The binder covers a surface of the Alteromonadaceae YchJ-like middle NTF2-like domain-containing protein where helices and strands present aromatic and methionine side chains, alongside loops bearing charged residues.

Target sequence: MNCYCCSNKPYSECCEPKHKALVVSESAEALMRSRYSAYCTGDWRYILNTYAKAQRETLTEDALRESAAGTKWLYLAIVTQSNSSSPQPGLQAQVEFKAFYALKHKLYLMHETSDFVVEDNEWRYTTGVMHPDTDIVKVGRNDACFCHSGKKFKQCCLKRI

Starting design, a 63-residue minibinder with three helices: MLDPFKAAIIAAFLARRDRRRARRKLRRQLRKYRRAGTEAGRAMYEELVEFAEWLRERFGFDR

Folding the sequences together gives this model.
Amino acid sequence: MNCYCCSNKPYSECCEPKHKALVVSESAEALMRSRYSAYCTGDWRYILNTYAKAQRETLTEDALRESAAGTKWLYLAIVTQSNSSSPQPGLQAQVEFKAFYALKHKLYLMHETSDFVVEDNEWRYTTGVMHPDTDIVKVGRNDACFCHSGKKFKQCCLKRI
Amino acid sequence: MLDPFKAAIIAAFLARRDRRRARRKLRRQLRKYRRAGTEAGRAMYEELVEFAEWLRERFGFDR
């Protein structure tokens, strides 16, 4: 199956090896994609383990599961990233993304730049800054779907809202 | 990044629905991190304060 992170690669060749701890993420973008996939599948342990240490210690799987109830992540687009470096001590990275999500039958765009640091030779997420165009999304039923499937919205992502 | 807590708060403000409940949840979470008295709690508090400021600037409300 195609990966949840919208990379157009099979899940088995994209995020699954990271979720199974067979490989570490090769870049901050790869970590971001793997965390997006984990939010889609409800792998809260992976979310915890990929936070930087300072953030991780105040979180629990149950709290994440509870907060995520009712949210569907529909599409991820990477806008830009500061670098594609493998993790080395002292490096930092930023990844800017747009994510479409549904909640209570409405469609939203989350636009964020996320910050990443290296801990224990692995990329870790720290914090993110929201962009001002984070908003409700209005898409006409006959418009091309925002997921770039080539289908009209009504025949594609609307079914998931 | 993809924080469902933030996603729900944002949705409440944008939909103009349940804003009072969302503000209470935000305040409760801020108090929880502030009272934790740990390095981890302080880090999460500071991040959540920045999110709260973004909301205030975007929607123009008092604390």
């Amino acid at each position: 199956m195609n990966c949840y992170c919208c990379s157009n690669k099979p899940y088995s060749e994209c995020c699954e090896p990271k979720h199974k701890a067979l490989v570490v993420s090769e870049s901050a973008e790869a970590l971001m994609r793997s965390r997006y996939s984990a939010y889609c599948t409800g792998d809260w342990r992976y979310i915890l383990n990929t936070y930087a240490k300072a953030q991780r210690e105040t979180l629990t799987e149950d709290a994440l599961r509870e907060s995520a109830a009712g949210t569907k992540w529909l599409y991820l687009a990477i806008v830009t990233q500061s670098n594609s470096s493998s993790p080395q001590p002292g490096l930092q990275a930023q990844v800017e993304f747009k994510a479409f999500y549904a909640l209570k039958h409405k469609l939203y765009l989350m636009h964020e730049t996320s910050d990443f640091v290296v801990e224990d030779n692995e990329w870790r997420y720290t914090t993110g800054v929201m962009h001002p165009d984070t908003d409700i999304v209005k898409v006409g039923r006959n418009d091309a779907c925002f997921c770039h499937s080539g289908k009209k919205f009504k025949q594609c992502c609307l079914k998931r809202i | 990044m993809l924080d469902p807590f933030k996603a729900a708060i944002i949705a409440a403000f944008l939909a103009r629905r349940d804003r009072r409940r969302a503000r209470r949840k935000l305040r409760r979470q801020l108090r929880k991190y502030r009272r934790a008295g740990t390095e981890a709690g302080r880090a999460m508090y500071e991040e959540l304060v920045e999110f709260a400021e973004w909301l205030r600037e975007r929607f123009g409300f008092d604390r």

All structures, gains, losses and neutral effects described here are computed, not measured. Target residues take three-letter names (Tyr39), while binder residues are spelled out. The baseline is the best design so far.

## Trial 1

Predicted affinity after mutating methionine 1 to aspartate, aspartate 18 to glutamine, alanine 43 to tryptophan and arginine 58 to asparagine stands far below that of the baseline. Methionine 1 originally nestles against Met32, Tyr36 and Phe97, plausibly a poor setting for a charge, while positions 18 and 58 form salt bridges with Lys104 and Asp135. The variant cannot be placed reliably.

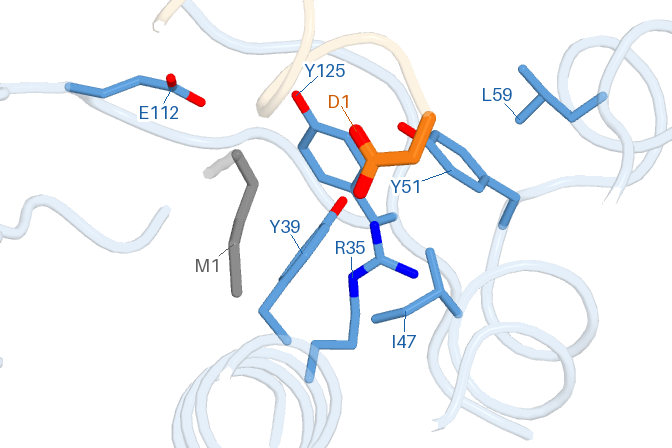
Methionine 1 to aspartate, overlaid on the earlier pose near Arg35, Tyr39 and Glu112, with the old side chain gray, the new orange and target residues blue. Only one of the repeated predictions is pictured each time, with dashes for its possible hydrogen bonds; the discussion ignores those that don't recur across predictions.

## Trial 2

Introduced together, methionine 44 to alanine and arginine 58 to lysine are a predicted improvement for binding. In helix 3, alanine keeps Thr58 but releases Gln55, and lysine preserves the Asp135 salt bridge and hydrogen bonds to the Pro132 and Thr134 backbone. These similar contacts leave the gain unexplained. Both mutations carry forward.

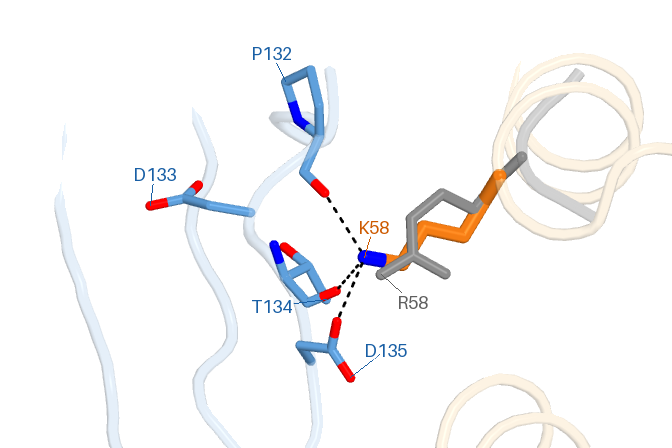
Arginine 58 to lysine beside Pro132, Thr134 and Asp135.

## Trial 3

After phenylalanine 5 to valine and lysine 58 to arginine, computed affinity is much lower. Position 5 grazes Ser67 either way. Arginine keeps the salt bridge without the backbone hydrogen bonds, and tryptophan 54 leaves His131. Helix 3 may sit less securely, although arginine makes those bonds in the starting design.

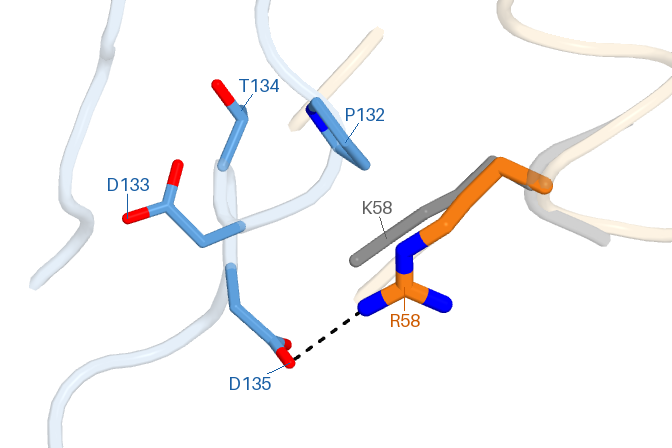
Lysine 58 to arginine beside Pro132, Thr134 and Asp135.

## Trial 4

When aspartate 3 to methionine, phenylalanine 5 to valine, alanine 7 to arginine and aspartate 18 to serine enter the binder, predicted affinity falls. Position 7 exchanges Trp73 and Tyr101 for Tyr39, Met110 and Ser67, suggesting that arginine outgrows its aromatic niche. The Lys104 salt bridge disappears, and positions 3 and 5 offer little contact.

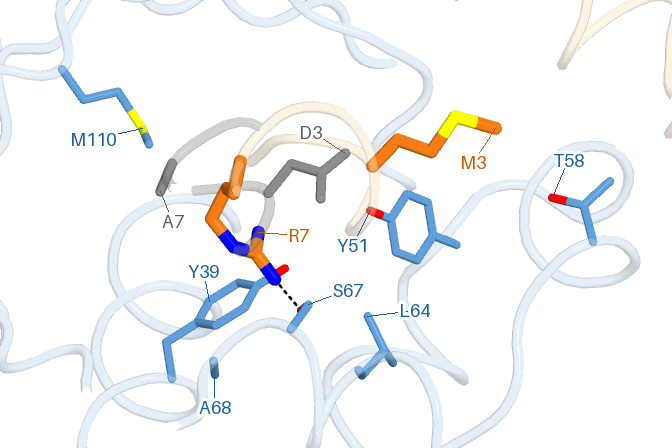
Alanine 7 to arginine and aspartate 3 to methionine near Tyr39, Tyr51 and Ser67.

## Trial 5

With leucine 2 to glutamine and aspartate 18 to tyrosine, modelled affinity is severely compromised. No dependable binding arrangement emerges. Glutamine probably substitutes poorly for nonpolar leucine among Tyr36, Tyr39, Trp73 and Phe97, and tyrosine lacks the charge that pairs with Lys104.

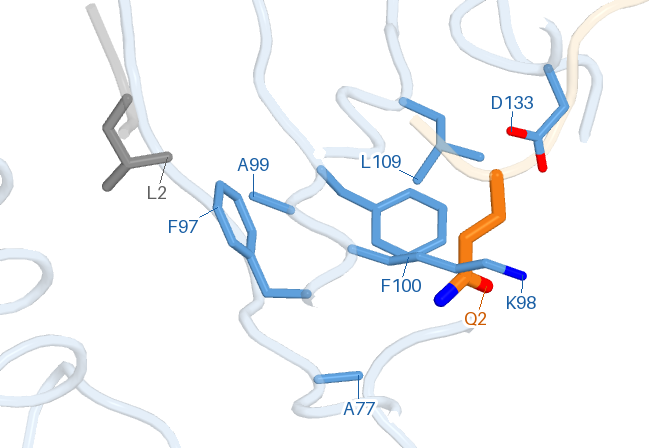
Leucine 2 to glutamine, overlaid on the earlier pose, with Phe97, Ala99 and Leu109.

## Trial 6

Predicted affinity after leucine 2 to proline and glutamate 50 to arginine stands above that of the baseline. Proline retains Tyr36, Tyr39 and Trp73, loses Phe97, and may stiffen the N-terminal loop. Arginine only brushes Thr127. Methionine 1 shifts its contacts, and lysine 6 gains a salt bridge with Glu112. Both mutations are kept.

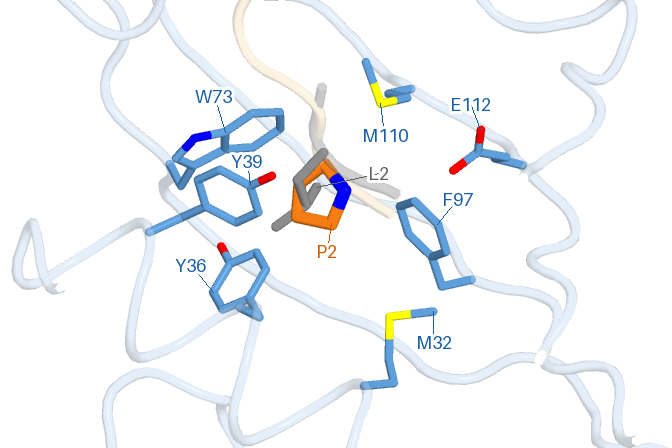
Leucine 2 to proline among Tyr36, Tyr39 and Trp73.

## Trial 7

In this binder, alanine 7 to proline with glutamate 47 to asparagine is a predicted setback for binding. Proline adds Met110 to its aromatic partners, and position 47 still meets Thr127. Methionine 1 trades Tyr125 and hydrogen bonds to Glu112 and Ser114 for other aromatic contacts, possibly an unfavorable exchange.

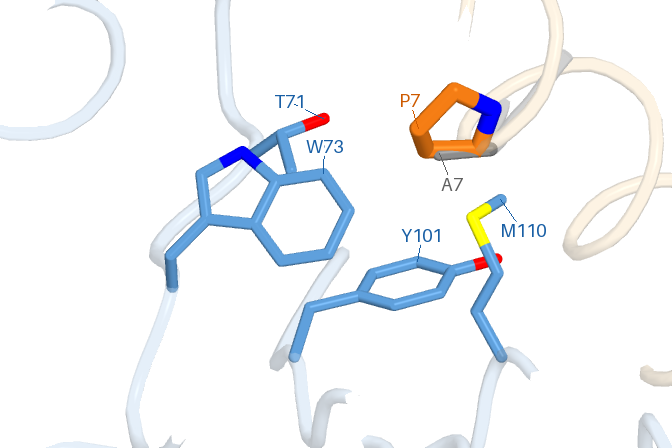
Alanine 7 to proline beside Trp73, Tyr101 and Met110.

## Trial 8

After phenylalanine 5 to leucine and leucine 14 to alanine, expected affinity is higher. Position 5 remains peripheral, while position 14 keeps Tyr108 and exchanges Asp135 for Ile136. Lysine 58 and phenylalanine 59 now rest against Asp135, so the smaller side chain may make room for helix 3, despite some lost polar contacts. Both mutations join the baseline.

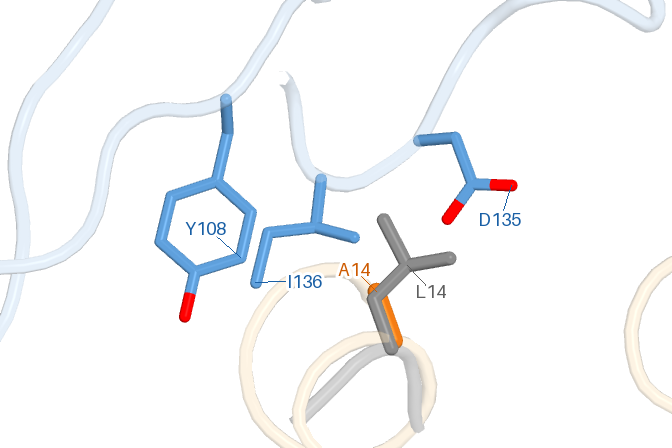
Leucine 14 to alanine near Tyr108, Asp135 and Ile136.

## Trial 9

When the binder receives lysine 6 to isoleucine, alanine 7 to proline, arginine 17 to glutamate and alanine 36 to methionine, predicted affinity rises. Position 17 replaces a likely repulsion from Lys104 with a salt bridge to Lys106. Methionine 36 reaches Thr58, proline adds Met110, and position 6 stays marginal. All four are retained, though proline's share is uncertain given trial 7.

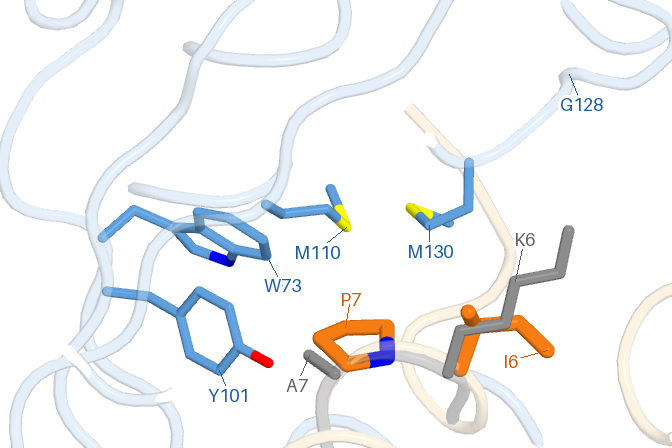
Alanine 7 to proline and lysine 6 to isoleucine near Trp73, Tyr101 and Met130.

## Trial 10

With methionine 1 to tryptophan and lysine 32 to leucine, computed affinity is essentially unaltered. Tryptophan keeps Tyr39, Trp73, Phe97 and Met110, suggesting that this site accepts another large hydrophobic group. Position 32 loses only a glancing contact with Thr58. Neither mutation is kept.

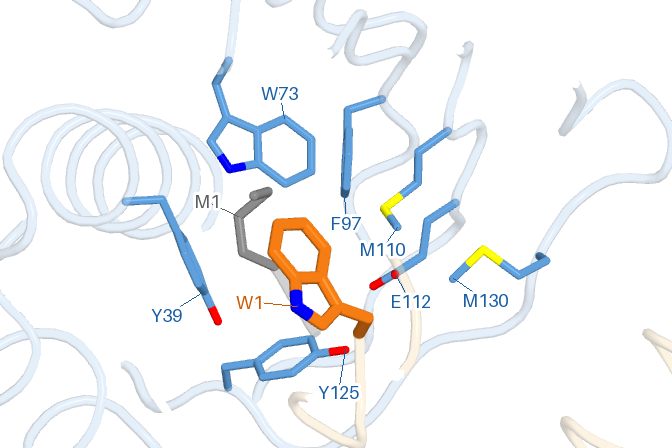
Methionine 1 to tryptophan near Tyr39, Trp73 and Phe97, with the old binder overlaid on the new pose.

## Trial 11

Predicted affinity after leucine 5 to glutamine, proline 7 to tryptophan, isoleucine 10 to valine and lysine 58 to tryptophan stands far below that of the baseline. The variant's placement is uncertain. Tryptophan may crowd Trp73 and Tyr101 at position 7 and cannot form the Asp135 salt bridge at 58, while valine offers less reach toward Met130.

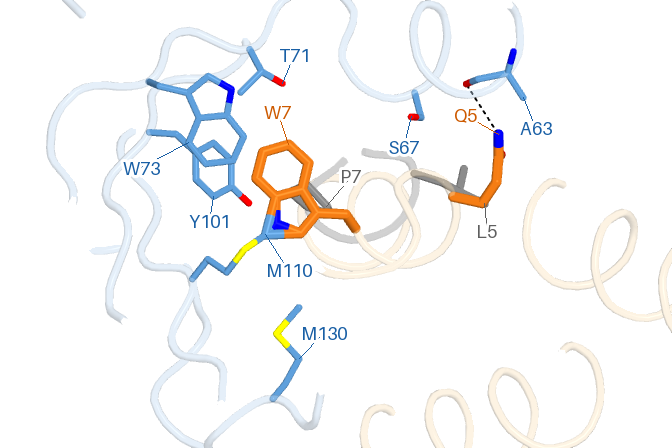
Proline 7 to tryptophan and leucine 5 to glutamine near Ser67, Trp73 and Tyr101.

## Trial 12

Introduced together, alanine 11 to glycine and phenylalanine 59 to isoleucine are a major setback for predicted binding. No reliable complex results. Glycine removes the methyl group facing Leu103 and Tyr108 and may loosen helix 1, while isoleucine replaces the ring lying against Asp135.

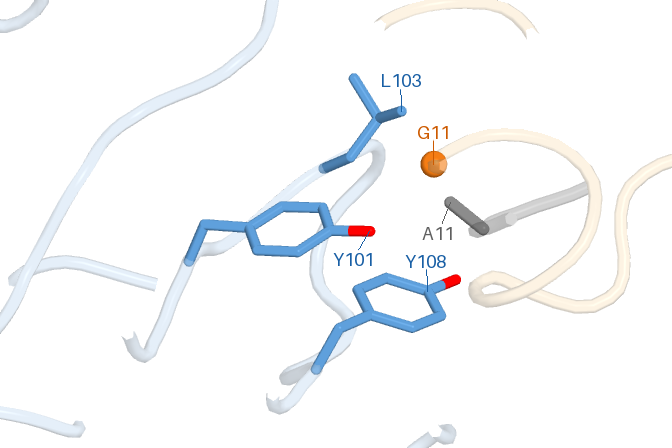
Alanine 11 to glycine, overlaid on the earlier pose near Leu103 and Tyr108.

## Trial 13

After proline 2 to leucine, alanine 14 to leucine, alanine 44 to methionine and glutamate 47 to arginine, modelled affinity is much lower. Position 2 loses its current packing with Met110 and Glu112, position 44 moves from Thr58 to Gln55, and position 47 loses a hydrogen bond to Thr127. Position 14 keeps its partners, so the cost may lie in those other changes.

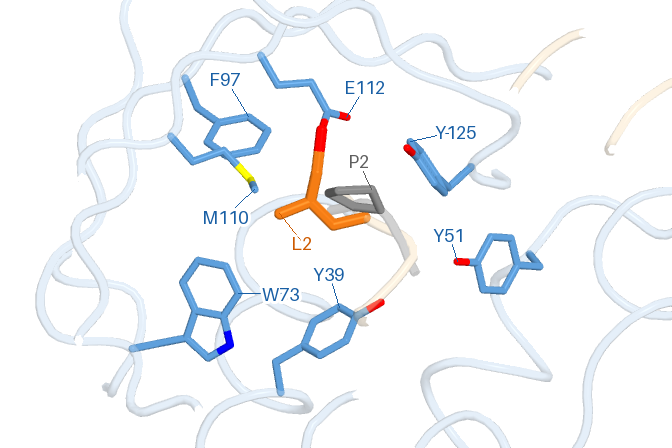
Proline 2 to leucine near Tyr39, Met110 and Glu112.

## Trial 14

When isoleucine 10 to leucine and aspartate 18 to leucine enter the binder, predicted affinity falls. Position 10 keeps Thr134 but loses Met130, and position 18 forfeits the Lys104 salt bridge. Either the altered branching or the missing charge could be responsible.

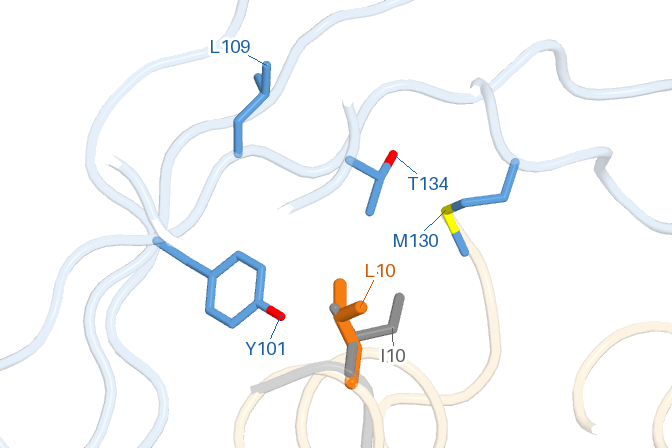
Isoleucine 10 to leucine beside Met130 and Thr134.

## Trial 15

With alanine 11 to leucine, alanine 15 to leucine, glutamate 17 to leucine and aspartate 18 to serine, expected affinity is badly compromised. The binding geometry is unresolved. Both acidic partners for Lys104 and Lys106 are gone, and added bulk may push helix 1 away from Leu103 and Tyr108.

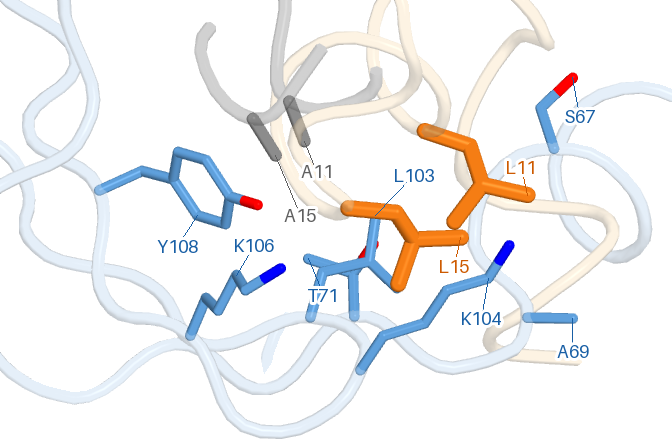
Alanines 11 and 15 to leucine, overlaid on the earlier pose near Leu103, Lys106 and Tyr108.

## Trial 16

Predicted affinity after arginine 21 to glutamate and tryptophan 54 to phenylalanine stands about level with that of the baseline. Glutamate removes a positive charge near Lys104 without forming a lasting contact. Phenylalanine loses the hydrogen bond to the Met130 backbone but still covers Met130 and Thr134, which may suffice. The baseline is unchanged.

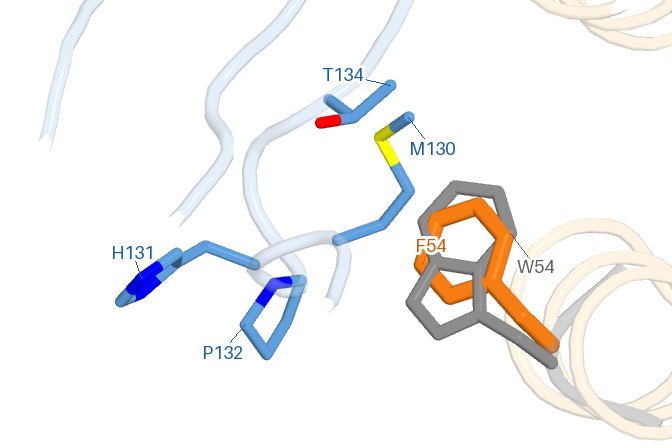
Tryptophan 54 to phenylalanine beside Met130 and Thr134.

## Trial 17

Together, alanine 8 to methionine, alanine 11 to tryptophan, alanine 14 to aspartate and glutamate 17 to serine are a large predicted setback for binding. Methionine 8 makes little contact, tryptophan adds Lys104 and Lys106, and aspartate takes over the Lys106 salt bridge from position 17. However, the N-terminal backbone loses hydrogen bonds to Arg35, Tyr39 and Tyr51, suggesting that the larger side chains displace the binder.

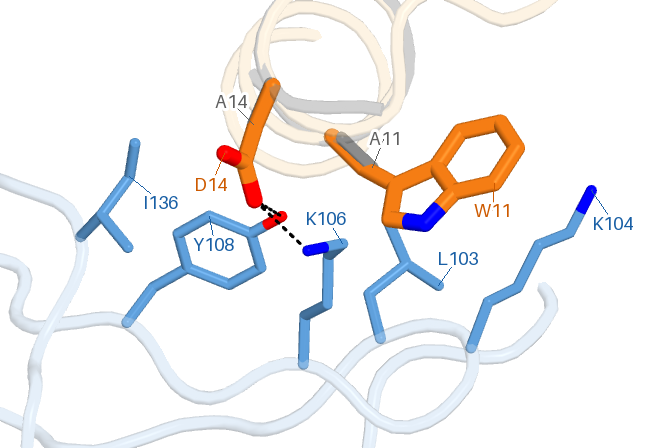
Alanine 14 to aspartate and alanine 11 to tryptophan near Lys106 and Tyr108, with the old binder overlaid on the new pose.

## Trial 18

After aspartate 3 to asparagine and alanine 8 to isoleucine, computed affinity is about the same. Position 3 keeps its backbone hydrogen bond to Tyr51. Isoleucine settles against Ser67, perhaps offsetting contacts lost by methionine 1 and proline 4. Neither mutation is adopted.

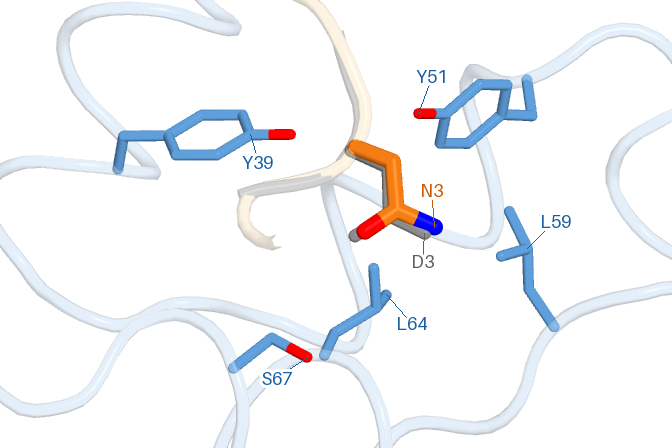
Aspartate 3 to asparagine near Tyr39 and Tyr51.

## The resulting design and the target's preferences

The best design comes from trial 9 and is predicted to bind far better than the start.

Final sequence: MPDPLIPAIIAAFAAREDRRRARRKLRRQLRKYRRMGTEAGRAAYEELVRFAEWLREKFGFDR

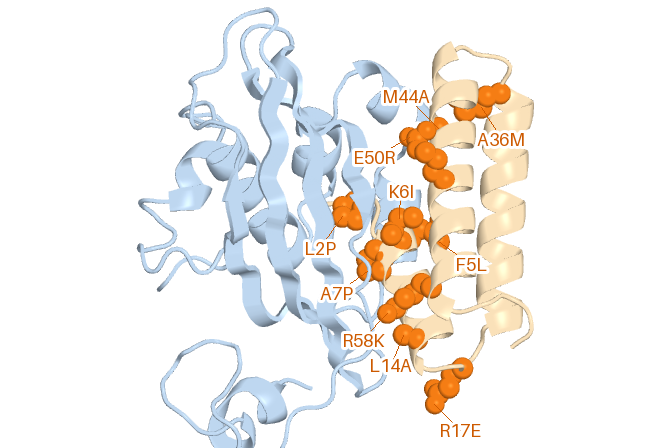
The final complex, with the target pale blue, the binder pale orange and side chains that differ from the start as orange spheres.

Because every trial combines mutations, preferences at single positions remain inferences. The predictions favor a large hydrophobic residue at binder position 1 and prolines at 2, 4 and 7, covering the surface around Tyr39, Trp73, Tyr101 and Met110, with alanine also accommodated at 7. Along helix 1, they favor isoleucine 10 against Met130 and small alanines at 11 and 14 against Tyr108.

Around this core, they favor acidic residues at 17 and 18 for Lys106 and Lys104, methionine 36 and alanine 44 at Thr58, an aromatic ring at 54 over Met130, and lysine 58 with phenylalanine 59 at Asp135. They argue against charged or polar side chains at 1 and 2, bulky ones at 7 and 11, glycine at 11, and removing the charge at 18 or 58.